The binder covers a patch of strands and loops on a histidine kinase from Alteromonadales, a surface where aromatic side chains lie among many acidic ones.

The target sequence, which may be a single domain of the protein, is: MNMKHHIGYAVVLCSTLTLAPPTFATEGLSANISVTNNYIWRGVTQTHDKPAVSGGIDYAMDTGIYLGTWASNIDFGDDATTELDLYLGFANEFGEFNYDFGYVYYGYPDGDDLNFGEVYGSIGWNVLSIGISTTAHSDWSSDFGDDIYFEINAAFEILGDAELGLHLGSYDFDDGLDYQDYNVSISKSGFSFLVSQVSEDEIDDDYKIVVSYTYEIDL

The starting design, a 64-residue minibinder, is: MEKALKNPDEYPSFMQKVLRVAKKKLDEVDDDGGDEEKRKKIYARLGWKVRFKFPEYAEEVLNN

This is the structural model for those sequences.
Amino acid sequence: MNMKHHIGYAVVLCSTLTLAPPTFATEGLSANISVTNNYIWRGVTQTHDKPAVSGGIDYAMDTGIYLGTWASNIDFGDDATTELDLYLGFANEFGEFNYDFGYVYYGYPDGDDLNFGEVYGSIGWNVLSIGISTTAHSDWSSDFGDDIYFEINAAFEILGDAELGLHLGSYDFDDGLDYQDYNVSISKSGFSFLVSQVSEDEIDDDYKIVVSYTYEIDL
Amino acid sequence: MEKALKNPDEYPSFMQKVLRVAKKKLDEVDDDGGDEEKRKKIYARLGWKVRFKFPEYAEEVLNN
Repeated sequence: MNMKHHIGYAVVLCSTLTLAPPTFATEGLSANISVTNNYIWRGVTQTHDKPAVSGGIDYAMDTGIYLGTWASNIDFGDDATTELDLYLGFANEFGEFNYDFGYVYYGYPDGDDLNFGEVYGSIGWNVLSIGISTTAHSDWSSDFGDDIYFEINAAFEILGDAELGLHLGSYDFDDGLDYQDYNVSISKSGFSFLVSQVSEDEIDDDYKIVVSYTYEIDL
Repeated sequence: MEKALKNPDEYPSFMQKVLRVAKKKLDEVDDDGGDEEKRKKIYARLGWKVRFKFPEYAEEVLNN
């Protein structure tokens, strides 16, 4: 009698480091709800350093195909109030490696000309992963491939049941003002404590302390 | 955004570059016959960058 295998998938939509690949994953429907004191995306606040509530619904197949949605409040200083993302991808294992490739649509239903999509791919090995995301389409003048986000993540089990996370990212834009972001985190039992900073002092390079809690629901 | 595009020196140095690049692209469109679709996309790109990188200035830039 063979044991059933669970395949884990991590969809990184808001913080690239706190979503290290799960130890276990289940096929089928799942949901999550999170609260944070600051929604940081690629090192930059999406809420003017104010709290956010977010959540999503995911469906994963035993083939490795997944799809889902995710939403959060945002504050860009204009009329936009909400981010609503849709994603579809494929994630599996090959030997000692794991991989994840997909598409994310970033929607802003109350905003004007803010919607865009990215294609992404990542490869993980042991504690390490690397990833690339790039523009697929946008409401503005960016064409496929114009903006590129590259990231390196590491996740270490410490103290038996906690996780130390390290993140480096580089965001290259076709019209300049590239920057890097980096963070360190410790997480346990759904809680996360993270310190984030960007390399460019002209983009609010103060350290940001981010505390979050995520509750996961198997449906 | 018109006020900010006309007065980039009133903003921090990193915003000045973004504003001047956008202004330069808009001038190029106008020199090429004023394609309104291209203008709209340049404004949308500037708006996205301000919201993403400089949220403290978004209300002022986007509403003026």

Every structure here is computer-generated, and every effect on binding is predicted from those structures rather than measured. Each candidate is built from the current lead, the best design so far, and compared with it.

## Positions 53 and 60

Can you mutate binder Lys53 to Phe and Glu60 to Tyr without losing binding? Yes, predicted binding improves greatly, and this candidate becomes the current lead.

The starting design has no reliable placement on the target. Now Phe53, on helix 3, settles against target Phe173, Leu177, Tyr179 and Ile203, a hydrophobic cluster that plausibly suits a ring better than a charge. Tyr60 makes no consistent contact, although the two mutations are not tested separately.

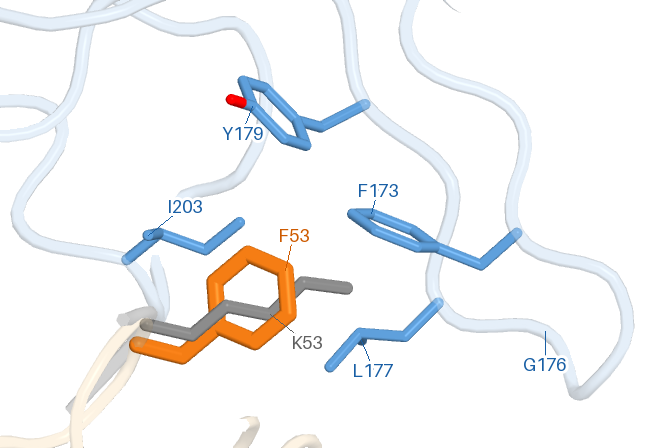
Lys53 to Phe beside target Phe173, Leu177, Tyr179 and Ile203, with the old side chain gray, the new one orange and target residues blue. Dashes in these pictures mark polar contacts in a single prediction; the text counts only contacts that most of the models share.

## Positions 13 and 44

Is a candidate with Ser13 to Val and Ala44 to Leu a stronger or weaker binder? Weaker, by prediction, so neither mutation is kept.

Val13 still touches target Glu202 but lacks the hydroxyl with which serine hydrogen-bonds to it. Leu44 meets target Asp113 and Trp140, as alanine does, yet binder Lys41 loses contact with that tryptophan and binder Arg45 loses its hydrogen bond to target Ser142. The extra bulk may displace its neighbours.

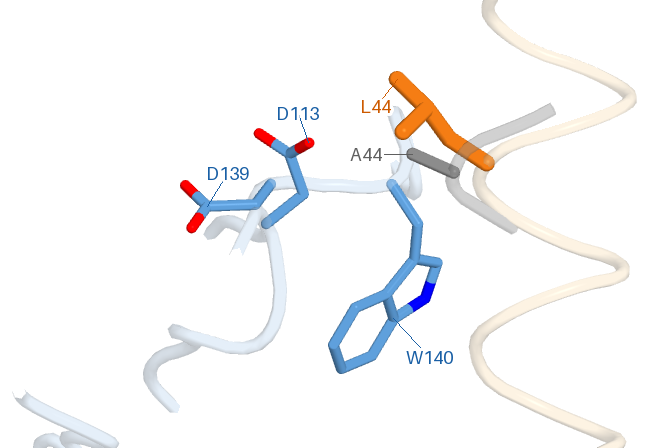
Ala44 to Leu beside target Asp113, Asp139 and Trp140.

## Positions 49 and 54

In what direction, if any, do Lys49 to Leu and Phe54 to Gly move binding? Sharply downward in the model, and the lead stands.

Lys49 rests on target Phe173, forms a salt bridge with target Asp175 and hydrogen-bonds to the backbone of target Gly176. Leucine keeps none of this. Phe54 only grazes target Glu202, but glycine, which has no stable contact, may loosen the binder's loop. The whole binder also sits differently.

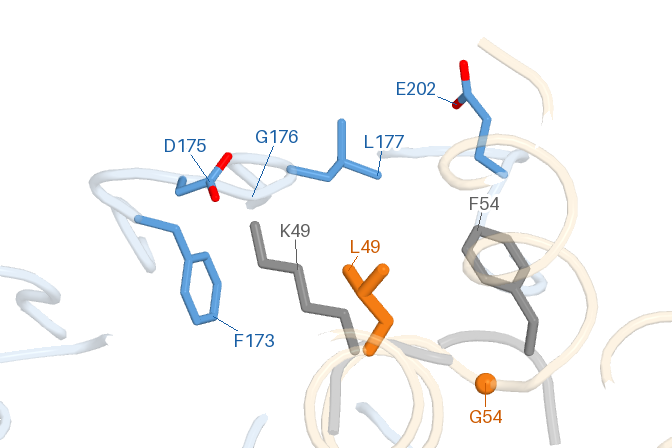
Lys49 to Leu and Phe54 to Gly with target Phe173, Asp175, Gly176 and Glu202.

## Positions 45 and 48

Are Arg45 to Lys and Trp48 to Tyr worth making? Probably, yes. A gain in binding is predicted, and both join the lead.

Lys45 keeps arginine's contacts with target Trp140 and Ser142 but gives up salt bridges to target Asp147 and Asp175. Tyr48 stays on target Trp140 and leaves target Phe173. Binder Arg51 gains a hydrogen bond to the backbone of target Asp112, while binder Lys49 and Phe52 lose contacts. These changes, mostly losses, do not explain the gain.

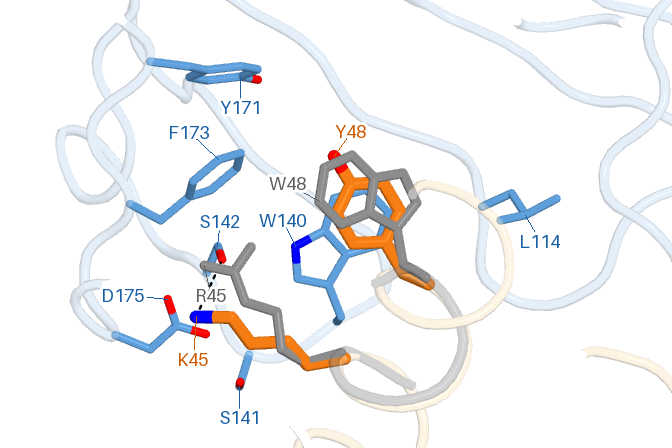
Arg45 to Lys and Trp48 to Tyr with target Trp140, Ser142, Phe173 and Asp175.

## Positions 41 and 51

With Lys41 to Phe and Arg51 to Lys, would the binder hold on more firmly? No, it is predicted to hold less firmly, and both are dropped.

Phe41 lies along target Asp139, Trp140 and Ser141 but loses lysine's backbone-to-backbone hydrogen bond with that serine. Lys51 preserves the salt bridge to target Asp78, yet no longer reaches target Leu114. Hydrogen bonds to target Glu202 and Ser142 vanish too, suggesting a disturbance beyond the mutated sites.

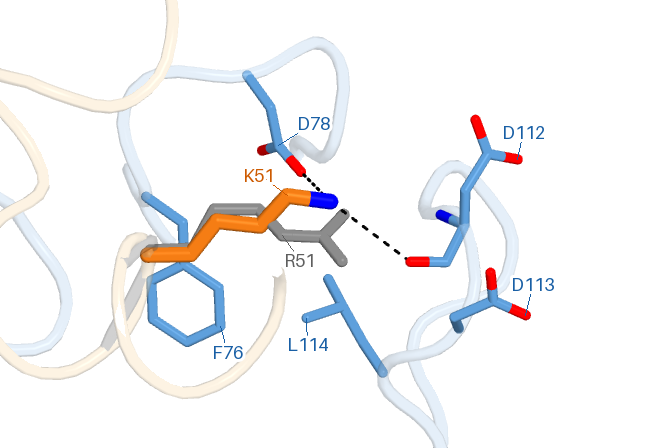
Arg51 to Lys beside target Phe76, Asp78, Asp112 and Leu114.

## Positions 17 and 52

How does a candidate with Lys17 to Asn and Phe52 to Tyr compare with the current lead? Its predicted affinity falls far short, so it is set aside.

The shorter Asn17 nearly loses lysine's contact with target Leu177. Tyr52 stays against target Trp41 and Val44 and adds packing and a hydrogen bond with target Tyr179. The contacts hardly explain so large a drop, though burying a hydroxyl can cost more than its hydrogen bond repays.

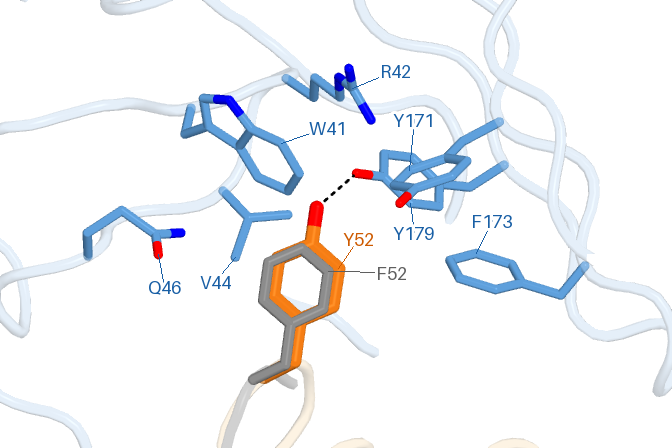
Phe52 to Tyr beside target Trp41, Val44 and Tyr179.

## Positions 17 and 51

Can you order Lys17 to Arg with Arg51 to Phe without worrying about binding? No, binding is expected to drop steeply, and the lead is unchanged.

The binder no longer has a dependable docking position. In the lead, Lys17 touches target Leu177, while Arg51 lies against target Phe76 and Leu114, pairs with target Asp78 and hydrogen-bonds to target Asp112. Phenylalanine can make neither polar interaction, so it seems the likelier cause.

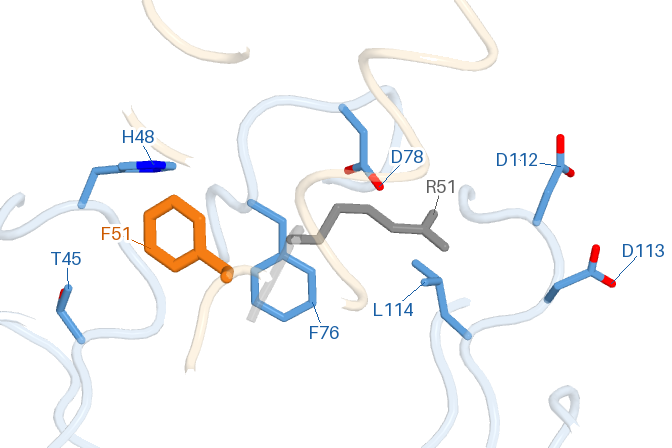
Arg51 to Phe beside target Phe76, Asp78, Asp112 and Leu114.

## Positions 14 and 58

Do Phe14 to Lys and Ala58 to Gln make a stronger or weaker binder? Neither. Predicted binding is about on par with the lead, which stays.

Lys14 gives up phenylalanine's contact with target Ile203 but gains a salt bridge and a hydrogen bond with target Asp178. Where Ala58 simply touches target Gly77, glutamine hydrogen-bonds to the backbone there and at target Phe76. Binder Lys17 and Val18 leave target Leu177, so new polar contacts may merely offset lost packing.

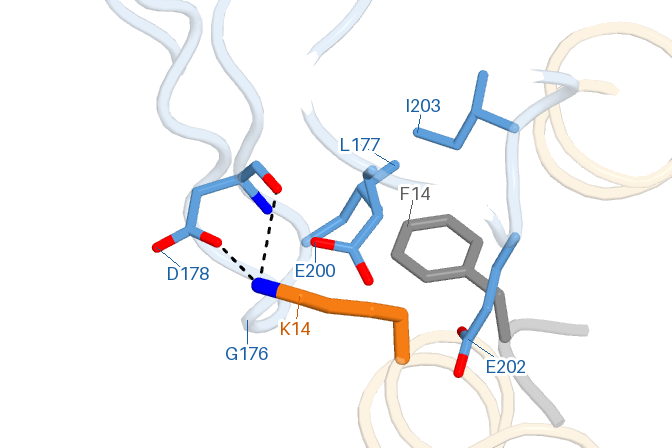
Phe14 to Lys beside target Leu177, Asp178, Glu202 and Ile203.

## Positions 52 and 59

Which way, if at all, do Phe52 to Val and Glu59 to Asp shift binding? Far downward, the model predicts, and neither is carried forward.

Val52 touches target Phe76 instead of target Trp41 and Val44, presumably too short to fill the ring's place. Binder Pro55 loses its own contact with target Phe76. Asp59 gives up only a faint brush with target Gly77, which points suspicion toward position 52.

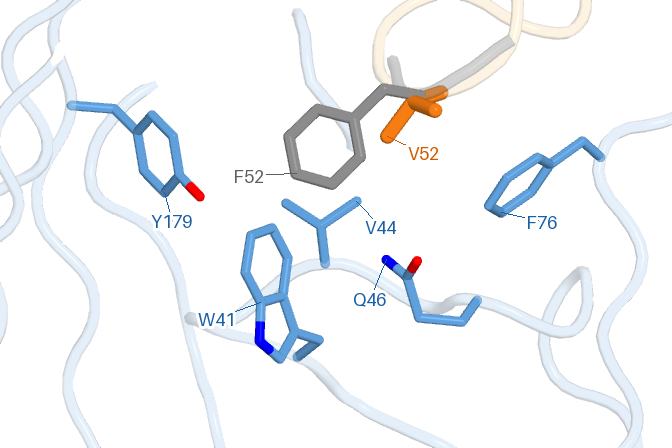
Phe52 to Val beside target Trp41, Val44 and Phe76.

## Positions 45 and 49

Is it worth trying Lys45 to Gln with Lys49 to Tyr? Probably so. Binding is predicted to rise, and this becomes the current lead.

Gln45 keeps the contacts with target Trp140 and Ser142 and adds hydrogen bonds to target Ser141 and Asp175. Tyr49 trades lysine's salt bridge with that aspartate for a hydrogen bond and lays its ring against target Phe173 and Leu177. Even beside acidic residues, well-fitted neutral side chains can apparently outdo positive ones.

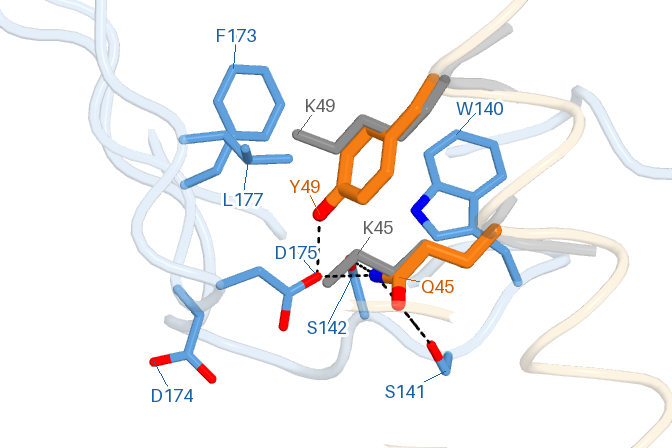
Lys45 to Gln and Lys49 to Tyr with target Trp140, Ser141, Ser142, Phe173, Asp175 and Leu177.

## Positions 12 and 48

Would Pro12 to Lys and Tyr48 to Leu give a firmer grip? No, the predicted grip is much weaker, and both are discarded.

In the lead, Pro12 rests against target Glu202 and Tyr48 against target Trp140. The candidate cannot be placed with confidence, so its contacts are unknown. Losing proline's rigidity, the flat aromatic face at position 48, or both could be responsible.

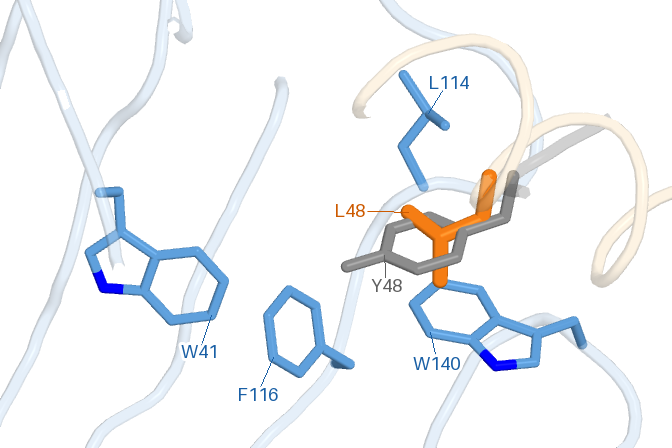
Tyr48 to Leu, laid onto the earlier design's pose, beside target Trp41, Leu114, Phe116 and Trp140.

## Positions 48 and 53

How does affinity with Tyr48 to Trp and Phe53 to Trp compare with the lead's? This candidate is predicted to outperform the lead, and replaces it.

Trp48 reaches beyond target Trp140 to target Leu114, Phe116 and Phe173. Trp53 keeps target Phe173, Tyr179 and Ile203 and picks up target Leu177. Larger rings plausibly fill this hydrophobic surface better. However, Trp48 reverses a mutation from an earlier improvement, so its own contribution remains uncertain.

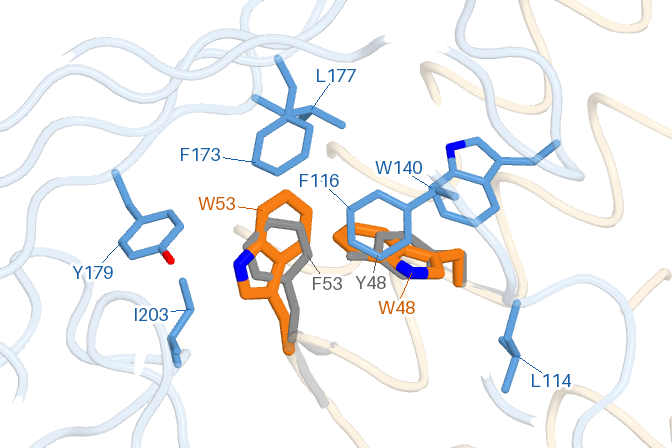
Tyr48 to Trp and Phe53 to Trp with target Leu114, Phe116, Trp140, Phe173, Leu177 and Tyr179.

## Positions 49 and 58

Can you introduce Tyr49 to Ile and Ala58 to Tyr at no cost to binding? No, predicted binding falls, and the lead remains.

Tyr49 lies against target Phe173 and Leu177, whereas isoleucine only skims the latter. Tyr58 touches target Asp78 in place of alanine's partner, target Gly77, and binder Trp48 loses target Phe116. Thinner packing in the aromatic centre is a reasonable explanation.

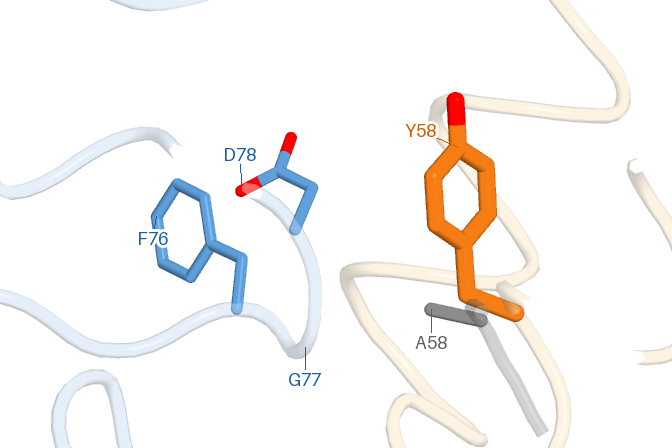
Ala58 to Tyr beside target Phe76, Gly77 and Asp78.

## Positions 55 and 62

Is the binder stronger or weaker with Pro55 to Ser and Leu62 to Arg? Much weaker in the model, so neither is adopted.

Ser55 exchanges proline's packing against target Phe76 for a backbone hydrogen bond to target His48. Leu62 scarcely reaches target Asp78, and arginine finds no lasting partner. Binder Ser13 and Phe14 also lose hydrogen bonds to target Glu202, so proline may help set the binder's wider geometry.

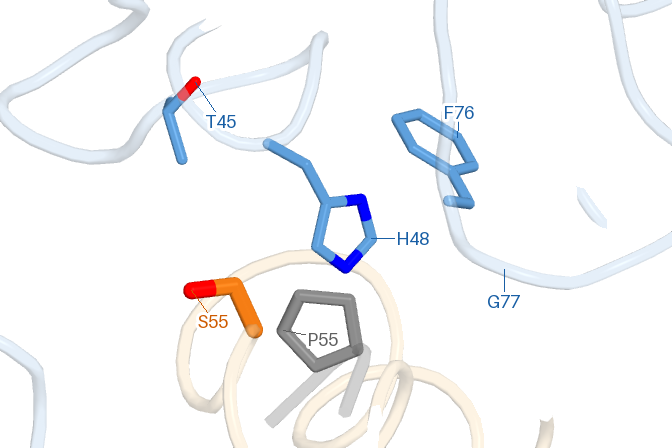
Pro55 to Ser beside target His48, Phe76 and Gly77.

## Positions 45 and 55

Where, if anywhere, do Gln45 to Phe and Pro55 to Phe take binding? Steeply downward, by prediction, leaving the lead in place.

No reliable bound arrangement emerges. Phenylalanine cannot reproduce the hydrogen bonds from Gln45 to target Ser141 and Ser142, and it may be too bulky where Pro55 meets target Phe76. Either change could account for the loss.

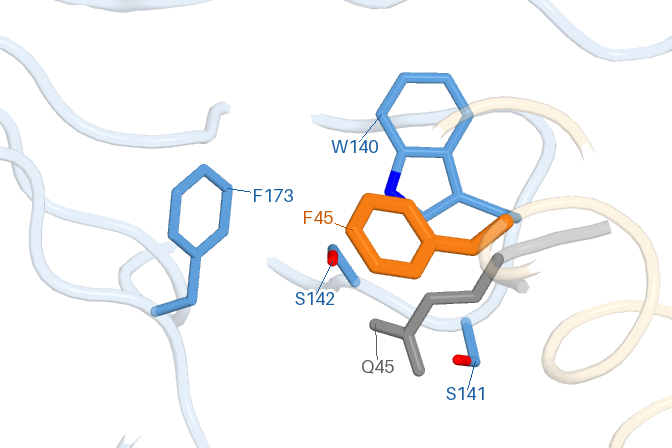
Gln45 to Phe, laid onto the earlier design's pose, beside target Trp140, Ser141, Ser142 and Phe173.

## Positions 15 and 45

Are Met15 to Phe and Gln45 to Ile worthwhile? Probably not. Binding is predicted to fall a long way, and the lead is retained.

Again the model finds no trustworthy placement. Met15 makes only glancing contact with target Glu202, whereas Gln45 rests on target Trp140 and bonds to the neighbouring target serines. Another loss with a nonpolar residue at position 45 suggests that it needs a hydrogen-bonding tip, though neither replacement is tested alone.

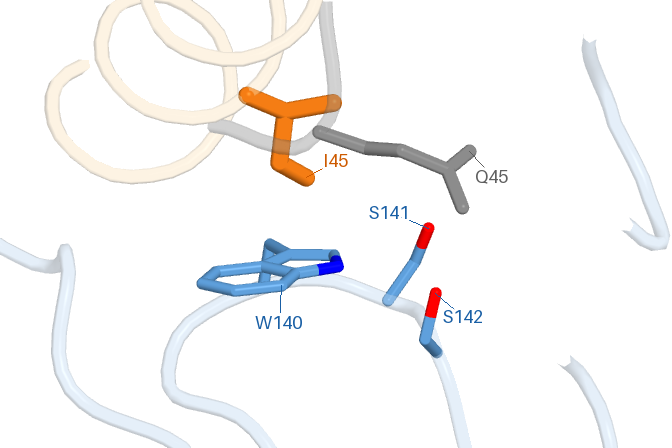
Gln45 to Ile beside target Trp140, Ser141 and Ser142.

## What this target wants

The best design overall comes from the candidate pairing Trp48 with Trp53, and is predicted to bind far better than the start. Its net mutations are Arg45 to Gln, Lys49 to Tyr, Lys53 to Trp and Glu60 to Tyr.

Its sequence is: MEKALKNPDEYPSFMQKVLRVAKKKLDEVDDDGGDEEKRKKIYAQLGWYVRFWFPEYAEYVLNN

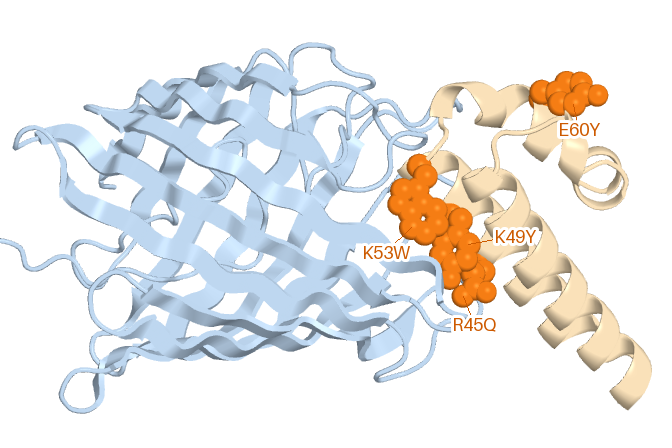
The whole final complex, with the target pale blue, the binder pale orange and side chains that differ from the start as orange spheres.

The predictions favor an aromatic face on binder helix 3. Trp48 covers target Leu114, Phe116, Trp140 and Phe173, while Tyr49 and Trp53 share target Phe173 and Leu177. Phe52 meets target Trp41, Val44, Tyr171 and Tyr179.

Around that face, they favor specific polar partners: binder Gln45 for target Ser141 and Ser142, binder Arg51 for target Asp78, binder Ser13 for target Glu202, and the backbone of binder Lys41 for target Ser141. Compact binder Pro55 suits target Phe76.

Because mutations come in pairs, lessons about single positions are inferences. With that caution, the predictions argue against aliphatic residues at binder positions 48, 49 and 52, a hydroxyl on the ring at 52, nonpolar residues at 45 or 51, and replacing Pro55. Despite the target's many acidic residues, they favor well-fitted rings in the centre, with charge and hydrogen bonds placed around the rim.